Scientist: The target is thioredoxin from Ruminiclostridium sufflavum: MPVRITENNFKQEILQSRIPVLVEFFTDGCVTCKKFSPLLAEIEEEFKGRVRVYKINANINEKLVAEYTILSAPSLLFFSSGKEIERKTGIYAKEQIAETLNKILEESK

The starting nanobody, numbered sequentially along its chain, is: QVQLQESGGGLVQAGGSLRLSCAVSGIPIITYNMYWYRQAPGKQRELVAIIADNGTPAYADSAKGRFTISRDNTKNTVYLQMDNLKPEDTAVYYCNARRLRRDYWGQGTQVTVSS

Co-folded model of the target and the binder:
Amino acid sequence: MPVRITENNFKQEILQSRIPVLVEFFTDGCVTCKKFSPLLAEIEEEFKGRVRVYKINANINEKLVAEYTILSAPSLLFFSSGKEIERKTGIYAKEQIAETLNKILEESK
Amino acid sequence: QVQLQESGGGLVQAGGSLRLSCAVSGIPIITYNMYWYRQAPGKQRELVAIIADNGTPAYADSAKGRFTISRDNTKNTVYLQMDNLKPEDTAVYYCNARRLRRDYWGQGTQVTVSS
Repeated sequence: MPVRITENNFKQEILQSRIPVLVEFFTDGCVTCKKFSPLLAEIEEEFKGRVRVYKINANINEKLVAEYTILSAPSLLFFSSGKEIERKTGIYAKEQIAETLNKILEESK
Repeated sequence: QVQLQESGGGLVQAGGSLRLSCAVSGIPIITYNMYWYRQAPGKQRELVAIIADNGTPAYADSAKGRFTISRDNTKNTVYLQMDNLKPEDTAVYYCNARRLRRDYWGQGTQVTVSS
């Protein structure tokens, strides 16, 4: 189950991570986000030790929402070496997300 | 050689409409997230709309209900339909294509909305 992070530990957990990070921005009451949650947990298990997977509640982390210009939920942001390098807005299949993560890992080597 | 070329800008009265186009060569946009940004004089560049590679659009609050982003992958072109234009929409509008570490920008097209 992906851990929730906030503005307080964003820098440490995401920007200073030595491995790629996948972050979901979600909102309270987002039906699509709730349906997506099991898929995100499967991705976390598949990439355990190679990619960190986190969630951020957009309702209570307004500074991050503004800084990263989060226009809708769910939004998936992919970080490598402290920088956002890819974003997926809306619904994607597990295989599409995994393919993207594999490409990020391959390019990082 | 990747090129993004915006067109369709110009001078329009408040309440009017414009349709911006971004013709792309050198990459197939079908795998790219496509963006429209704008920058008014003396202001920071701001995101106006996204159309994701799966076709999902998203809009900044200032654009919701008035602007529509779309893509035509067969023509390798992205559009921004702007309706009910207001003087505060005056800016240079930029097209942006992004995939992983690839990030390409157009040169921009001026939109001026007079009262």

All structures and shifts in binding here are computed predictions, unconfirmed by measurement.

What does L100R do in the binder's CDR3?

Colleague: Predicted affinity falls sharply. Leu100 lies against target Glu86, Lys103 and Ile104, while its backbone hydrogen-bonds to target Ile85 and Glu86. With arginine, no reliable complex emerges, so the cause is unclear. The starting design remains the parent sequence.

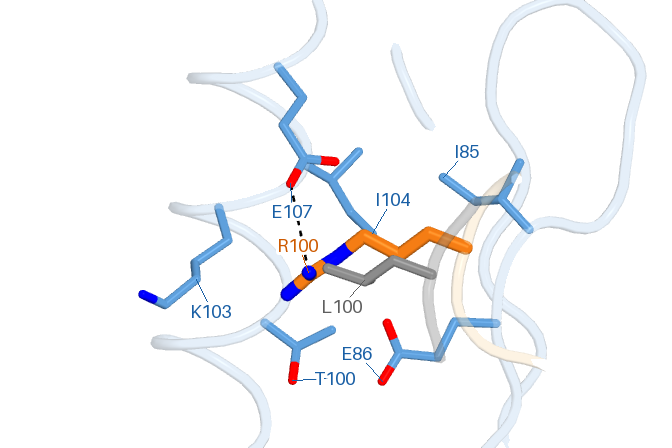
L100R near target Ile85, Glu86, Lys103 and Ile104, with the old side chain gray, the new one orange and target residues blue. These views use one predicted model apiece and draw its polar contacts as dashes; the description keeps to bonds found in a majority of the models.

Scientist: What about Y35R/A52G/R99K/L100V?

Colleague: It ranks far lower. Binder Tyr35 only grazes target Arg87, Ala52 grazes target Thr89 and Tyr92, and Arg99 sits near the similarly charged target Lys103. Leu100 has the most contacts to lose, but the variant cannot be placed with confidence, and no single change can be blamed.

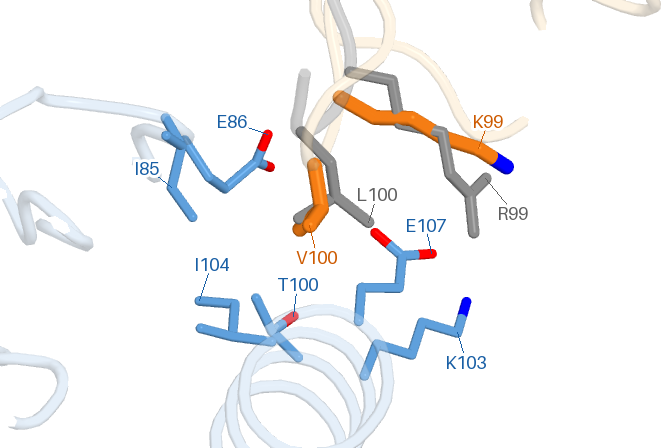
L100V and R99K beside target Glu86, Lys103 and Ile104.

Scientist: And D53Y, in CDR2?

Colleague: Predicted binding is much weaker. Asp53 hydrogen-bonds to target Tyr92 and rests against it, although it also lies near the negative target Glu86. Tyrosine removes that repulsion but leaves the binding mode uncertain. Perhaps the site needs a short polar group and cannot accommodate a ring.

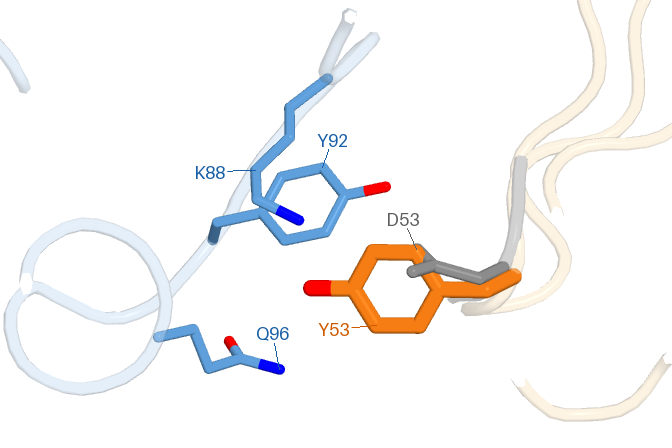
D53Y overlaid on the parent's pose, with target Lys88, Tyr92 and Gln96.

Scientist: How does D53I/Y59H/R99Y/L100P fare?

Colleague: It underperforms badly in silico, with no dependable model of the complex. Binder Tyr59 only brushes target Leu71, and Arg99 offers no obvious favorable contact. Isoleucine cannot make Asp53's side-chain hydrogen bond, and proline lacks the backbone NH that may pair Leu100 with target Ile85. Either could contribute.

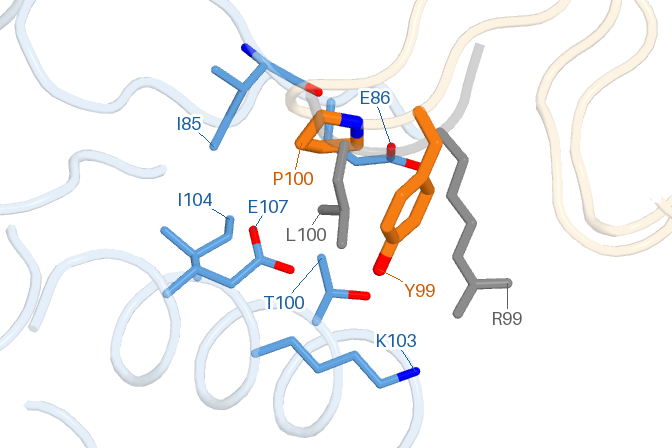
L100P and R99Y overlaid on the parent's pose, near target Ile85, Glu86 and Lys103.

Scientist: What happens with L100V alone?

Colleague: Predicted affinity falls. Valine is still hydrophobic, but it is shorter and branches closer to the backbone, so it may not reach target Lys103 and Ile104 as leucine does. That is an inference, since its placement is unresolved.

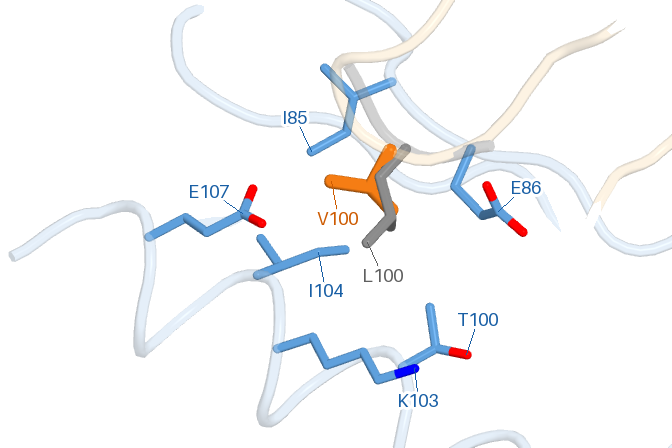
L100V with target Glu86, Lys103 and Ile104.

Scientist: And its neighbor, R101F?

Colleague: This variant ranks higher and becomes the parent sequence. Arg101 hydrogen-bonds to target Ser80, leans on Ile85 and forms a salt bridge with Glu107. Phe101 gives up the polar bonds and packs against those same target residues plus Ser108. A flat, nonpolar ring probably covers this patch between strand and helix better than a flexible, charged chain that is costly to pull out of water.

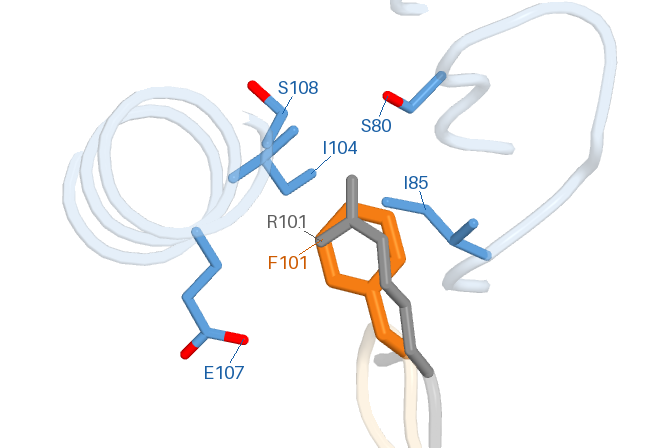
R101F among target Ser80, Ile85, Glu107 and Ser108.

Scientist: What comes of N33T/Y35T/D53L/L100F?

Colleague: Predicted binding is far weaker. In the new parent sequence, Asn33 hydrogen-bonds to target Glu86 and the Arg87 backbone, and Asp53 also forms a salt bridge with target Lys88. Threonine at 33 may fall short, leucine cannot make that bridge, and phenylalanine may crowd Leu100's site, while Tyr35 has little contact to lose. Without a trustworthy structure or single changes, these effects stay entangled.

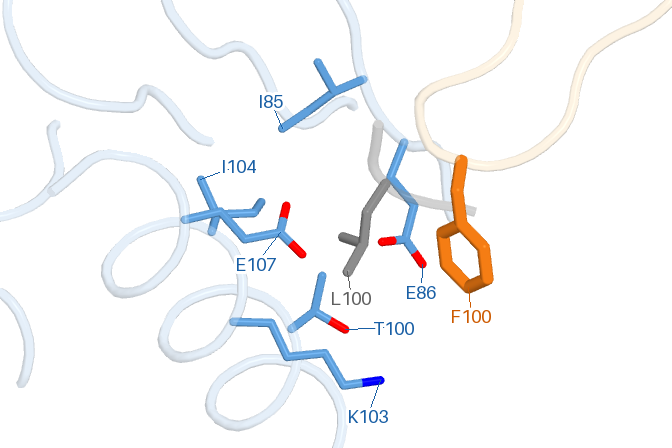
L100F beside target Glu86, Lys103 and Ile104.

Scientist: How about Y35R/R98N/R99K/L100R?

Colleague: Predicted affinity rises sharply, and all four changes join Phe101 in the parent sequence. Where Arg98 hardly meets target Glu86, Asn98 hydrogen-bonds to the backbone of target Ile85. Arg100 loses leucine's bond to Ile85 but keeps the backbone bond to Glu86. It stretches along the target helix over Thr100, Lys103, Ile104 and Glu107, forming a salt bridge with the last.

Lys99 skims target Glu86 and no longer puts a positive charge close to target Lys103. Arg35 stays peripheral, and binder Ile50 gains contact with target Arg87. The gain belongs to the set. Since L100R alone ranks far lower in the starting design, context seems to matter: replacing Arg101 and Arg98 may relieve charge crowding and free target Glu107 for Arg100.

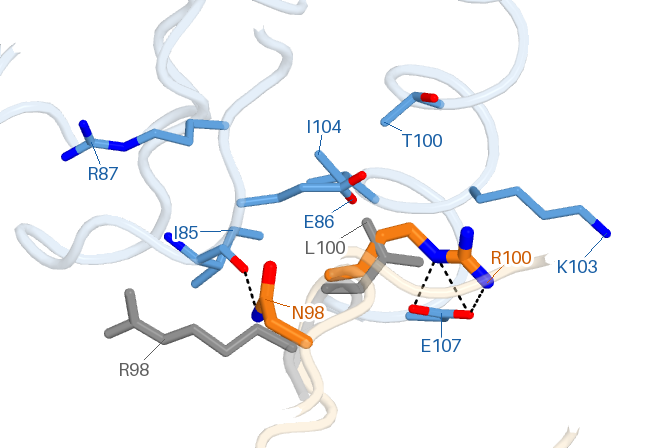
L100R and R98N with target Ile85, Glu86, Lys103, Ile104 and Glu107.

Scientist: What does R100P do?

Colleague: It ranks far lower, and no convincing complex forms in the model. Proline can neither extend along the target helix nor pair with Glu107 as arginine does. It may also distort the loop's backbone beside the target strand.

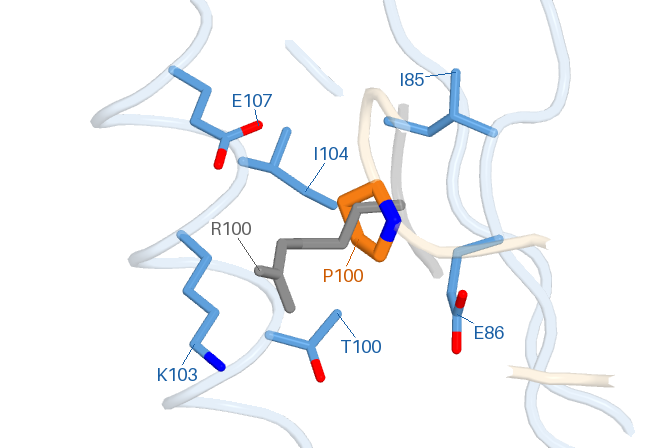
R100P near target Ile85, Glu86 and Glu107.

Scientist: And D53Y in this background?

Colleague: Predicted affinity again falls steeply, with no settled pose. Tyrosine removes the carboxylate that links Asp53 to target Lys88 and Tyr92. Those bonds, or simply aspartate's small size, appear to outweigh the nearby charge of target Glu86.

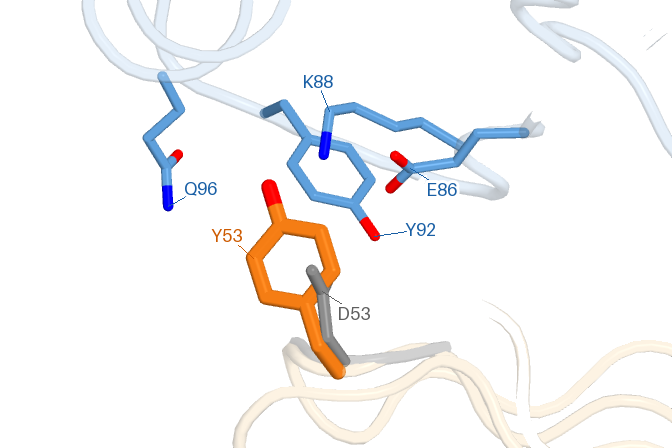
D53Y overlaid on the parent's pose, with target Glu86, Lys88 and Tyr92.

Scientist: What about A58G/N98K/R100L/F101R?

Colleague: The variant heavily underperforms the parent sequence in silico. Glycine removes the methyl group that Ala58 sets against target Leu71, lysine replaces the asparagine bonded to target Ile85, and binder positions 100 and 101 revert. The new contacts cannot be read reliably, but undoing so much of CDR3 is a plausible cause.

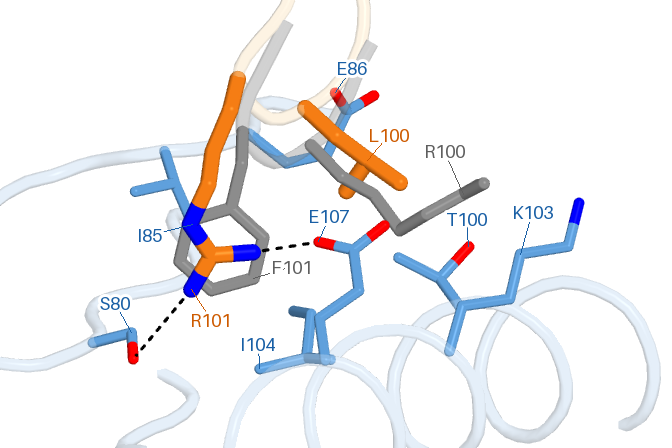
R100L and F101R beside target Ser80, Ile85, Ile104 and Glu107.

Scientist: How does N33L/R35N/T56Y/F101L compare?

Colleague: Its predicted binding is much weaker, and its orientation is uncertain. Leucine cannot reproduce Asn33's hydrogen bond to target Glu86, and tyrosine may be too large where Thr56 meets target Thr89. Leu101 offers less surface than Phe101, which now also touches target Ile104. Binder Arg35 has only glancing contacts. None of these changes is isolated.

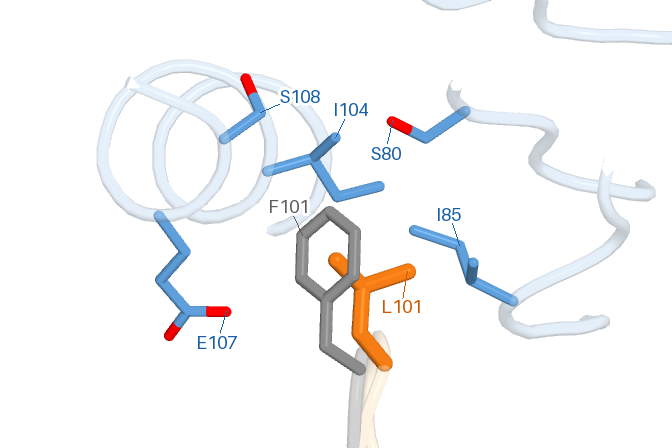
F101L overlaid on the parent's pose, among target Ser80, Ile85, Ile104 and Ser108.

Scientist: And N33W/I50H/N54P/F101G?

Colleague: It ranks far lower, without a credible bound structure. Every change alters a contact: Asn33 with target Glu86, Ile50 with target Leu71 and Arg87, Asn54 with target Ile91 and Tyr92, and Phe101 with the patch around target Ile85. Hydrogen bonding and nonpolar packing probably suffer together.

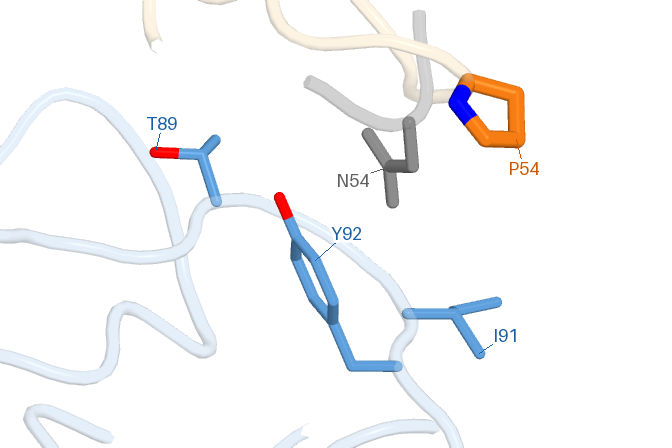
N54P overlaid on the parent's pose, near target Thr89, Ile91 and Tyr92.

Scientist: What does R100L do by itself?

Colleague: Predicted affinity falls a long way. Leucine keeps the backbone bond to target Glu86 and packs against Glu86, Lys103 and Ile104, but loses target Thr100 and the Glu107 salt bridge. Elsewhere, binder Asn33 loses its bond to Glu86, and binder Ile50 its contact with Arg87. This isolates Arg100 as important in this background, probably for both reach and charge, and it stays.

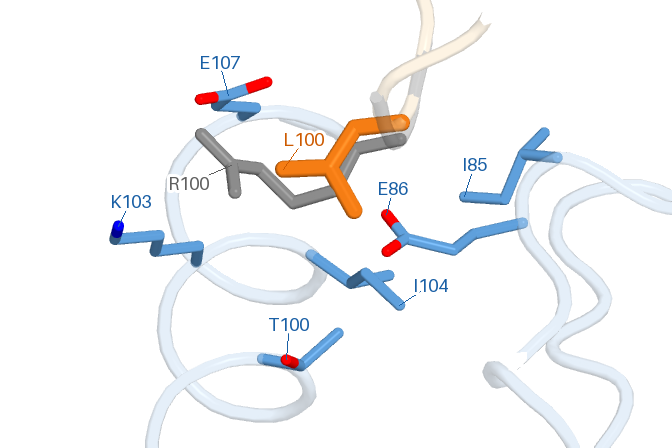
R100L with target Glu86, Thr100, Lys103, Ile104 and Glu107.

Scientist: What about A52G alone?

Colleague: It outperforms the parent sequence in silico and is carried forward. Ala52 lightly touches target Thr89 and Tyr92, while Gly52 brushes only Tyr92, so the contacts do not explain the gain. Glycine may let CDR2 settle more comfortably. Its earlier appearance in a low-ranking combination shows how little a group's outcome says about each member.

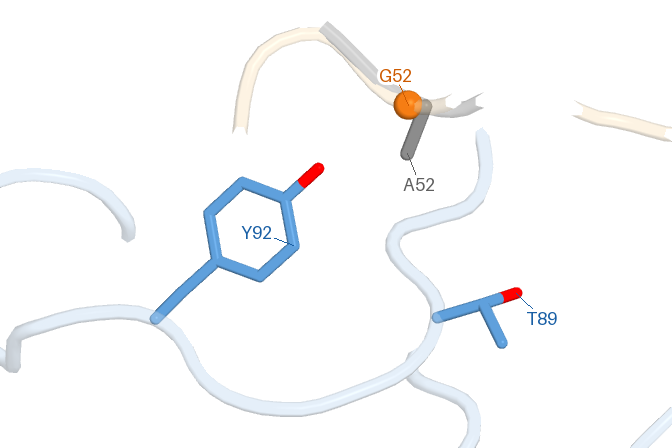
A52G beside target Thr89 and Tyr92.

Scientist: And N54Y?

Colleague: Predicted binding is far weaker, so Asn54 stays. Asparagine hydrogen-bonds to the backbone of target Ile91 and lies against Tyr92. Tyrosine keeps the latter contact and reaches target Gln96, but the hydrogen bond disappears, as does binder Asp53's packing against Tyr92. The added surface apparently cannot replace that close polar fit.

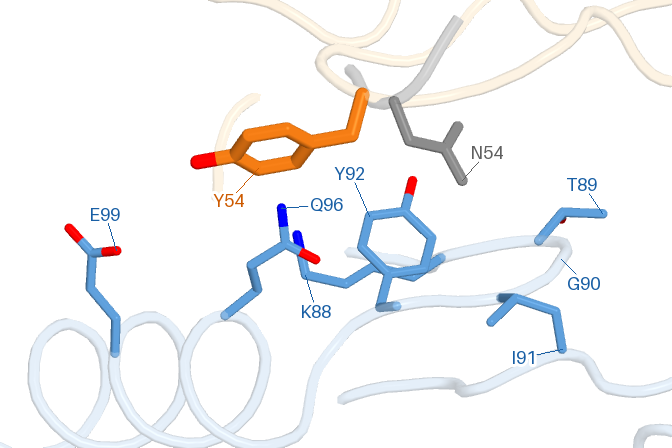
N54Y with target Ile91, Tyr92 and Gln96.

Scientist: Which design ranks highest overall?

Colleague: The one carrying Y35R/A52G/R98N/R99K/L100R/R101F, which ranks far higher than the start and has a confidently predicted interface: QVQLQESGGGLVQAGGSLRLSCAVSGIPIITYNMRWYRQAPGKQRELVAIIGDNGTPAYADSAKGRFTISRDNTKNTVYLQMDNLKPEDTAVYYCNANKRFRDYWGQGTQVTVSS

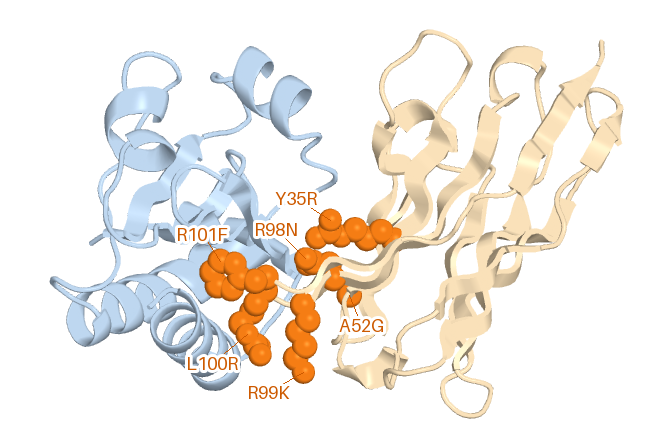
The whole final complex, with the target pale blue, the binder pale orange and side chains that differ from the start as orange spheres.

Scientist: What does this target want from a binder?

Colleague: The predictions favor a CDR3 that bonds to the target strand at Ile85 and Glu86 while covering the neighboring helix. That means an aromatic phenylalanine at 101 and, in the remodelled loop, a long, positive arginine at 100 reaching target Glu107. Asn98 supplies a hydrogen bond to the strand, though its own contribution is not isolated.

In CDR2, they favor small residues around target Tyr92: glycine at 52, aspartate at 53 to pair with target Lys88, and asparagine at 54 to bond to the target backbone. Binder Leu47, Ile50 and Ala58 provide nonpolar cover for target Leu71, and Asn33 bonds to target Glu86, although none is varied alone.

They disfavor tyrosine at 53 or 54, proline at 100, and a return to leucine there once the loop is remodelled. Combinations that replace several established contacts at once also rank far lower.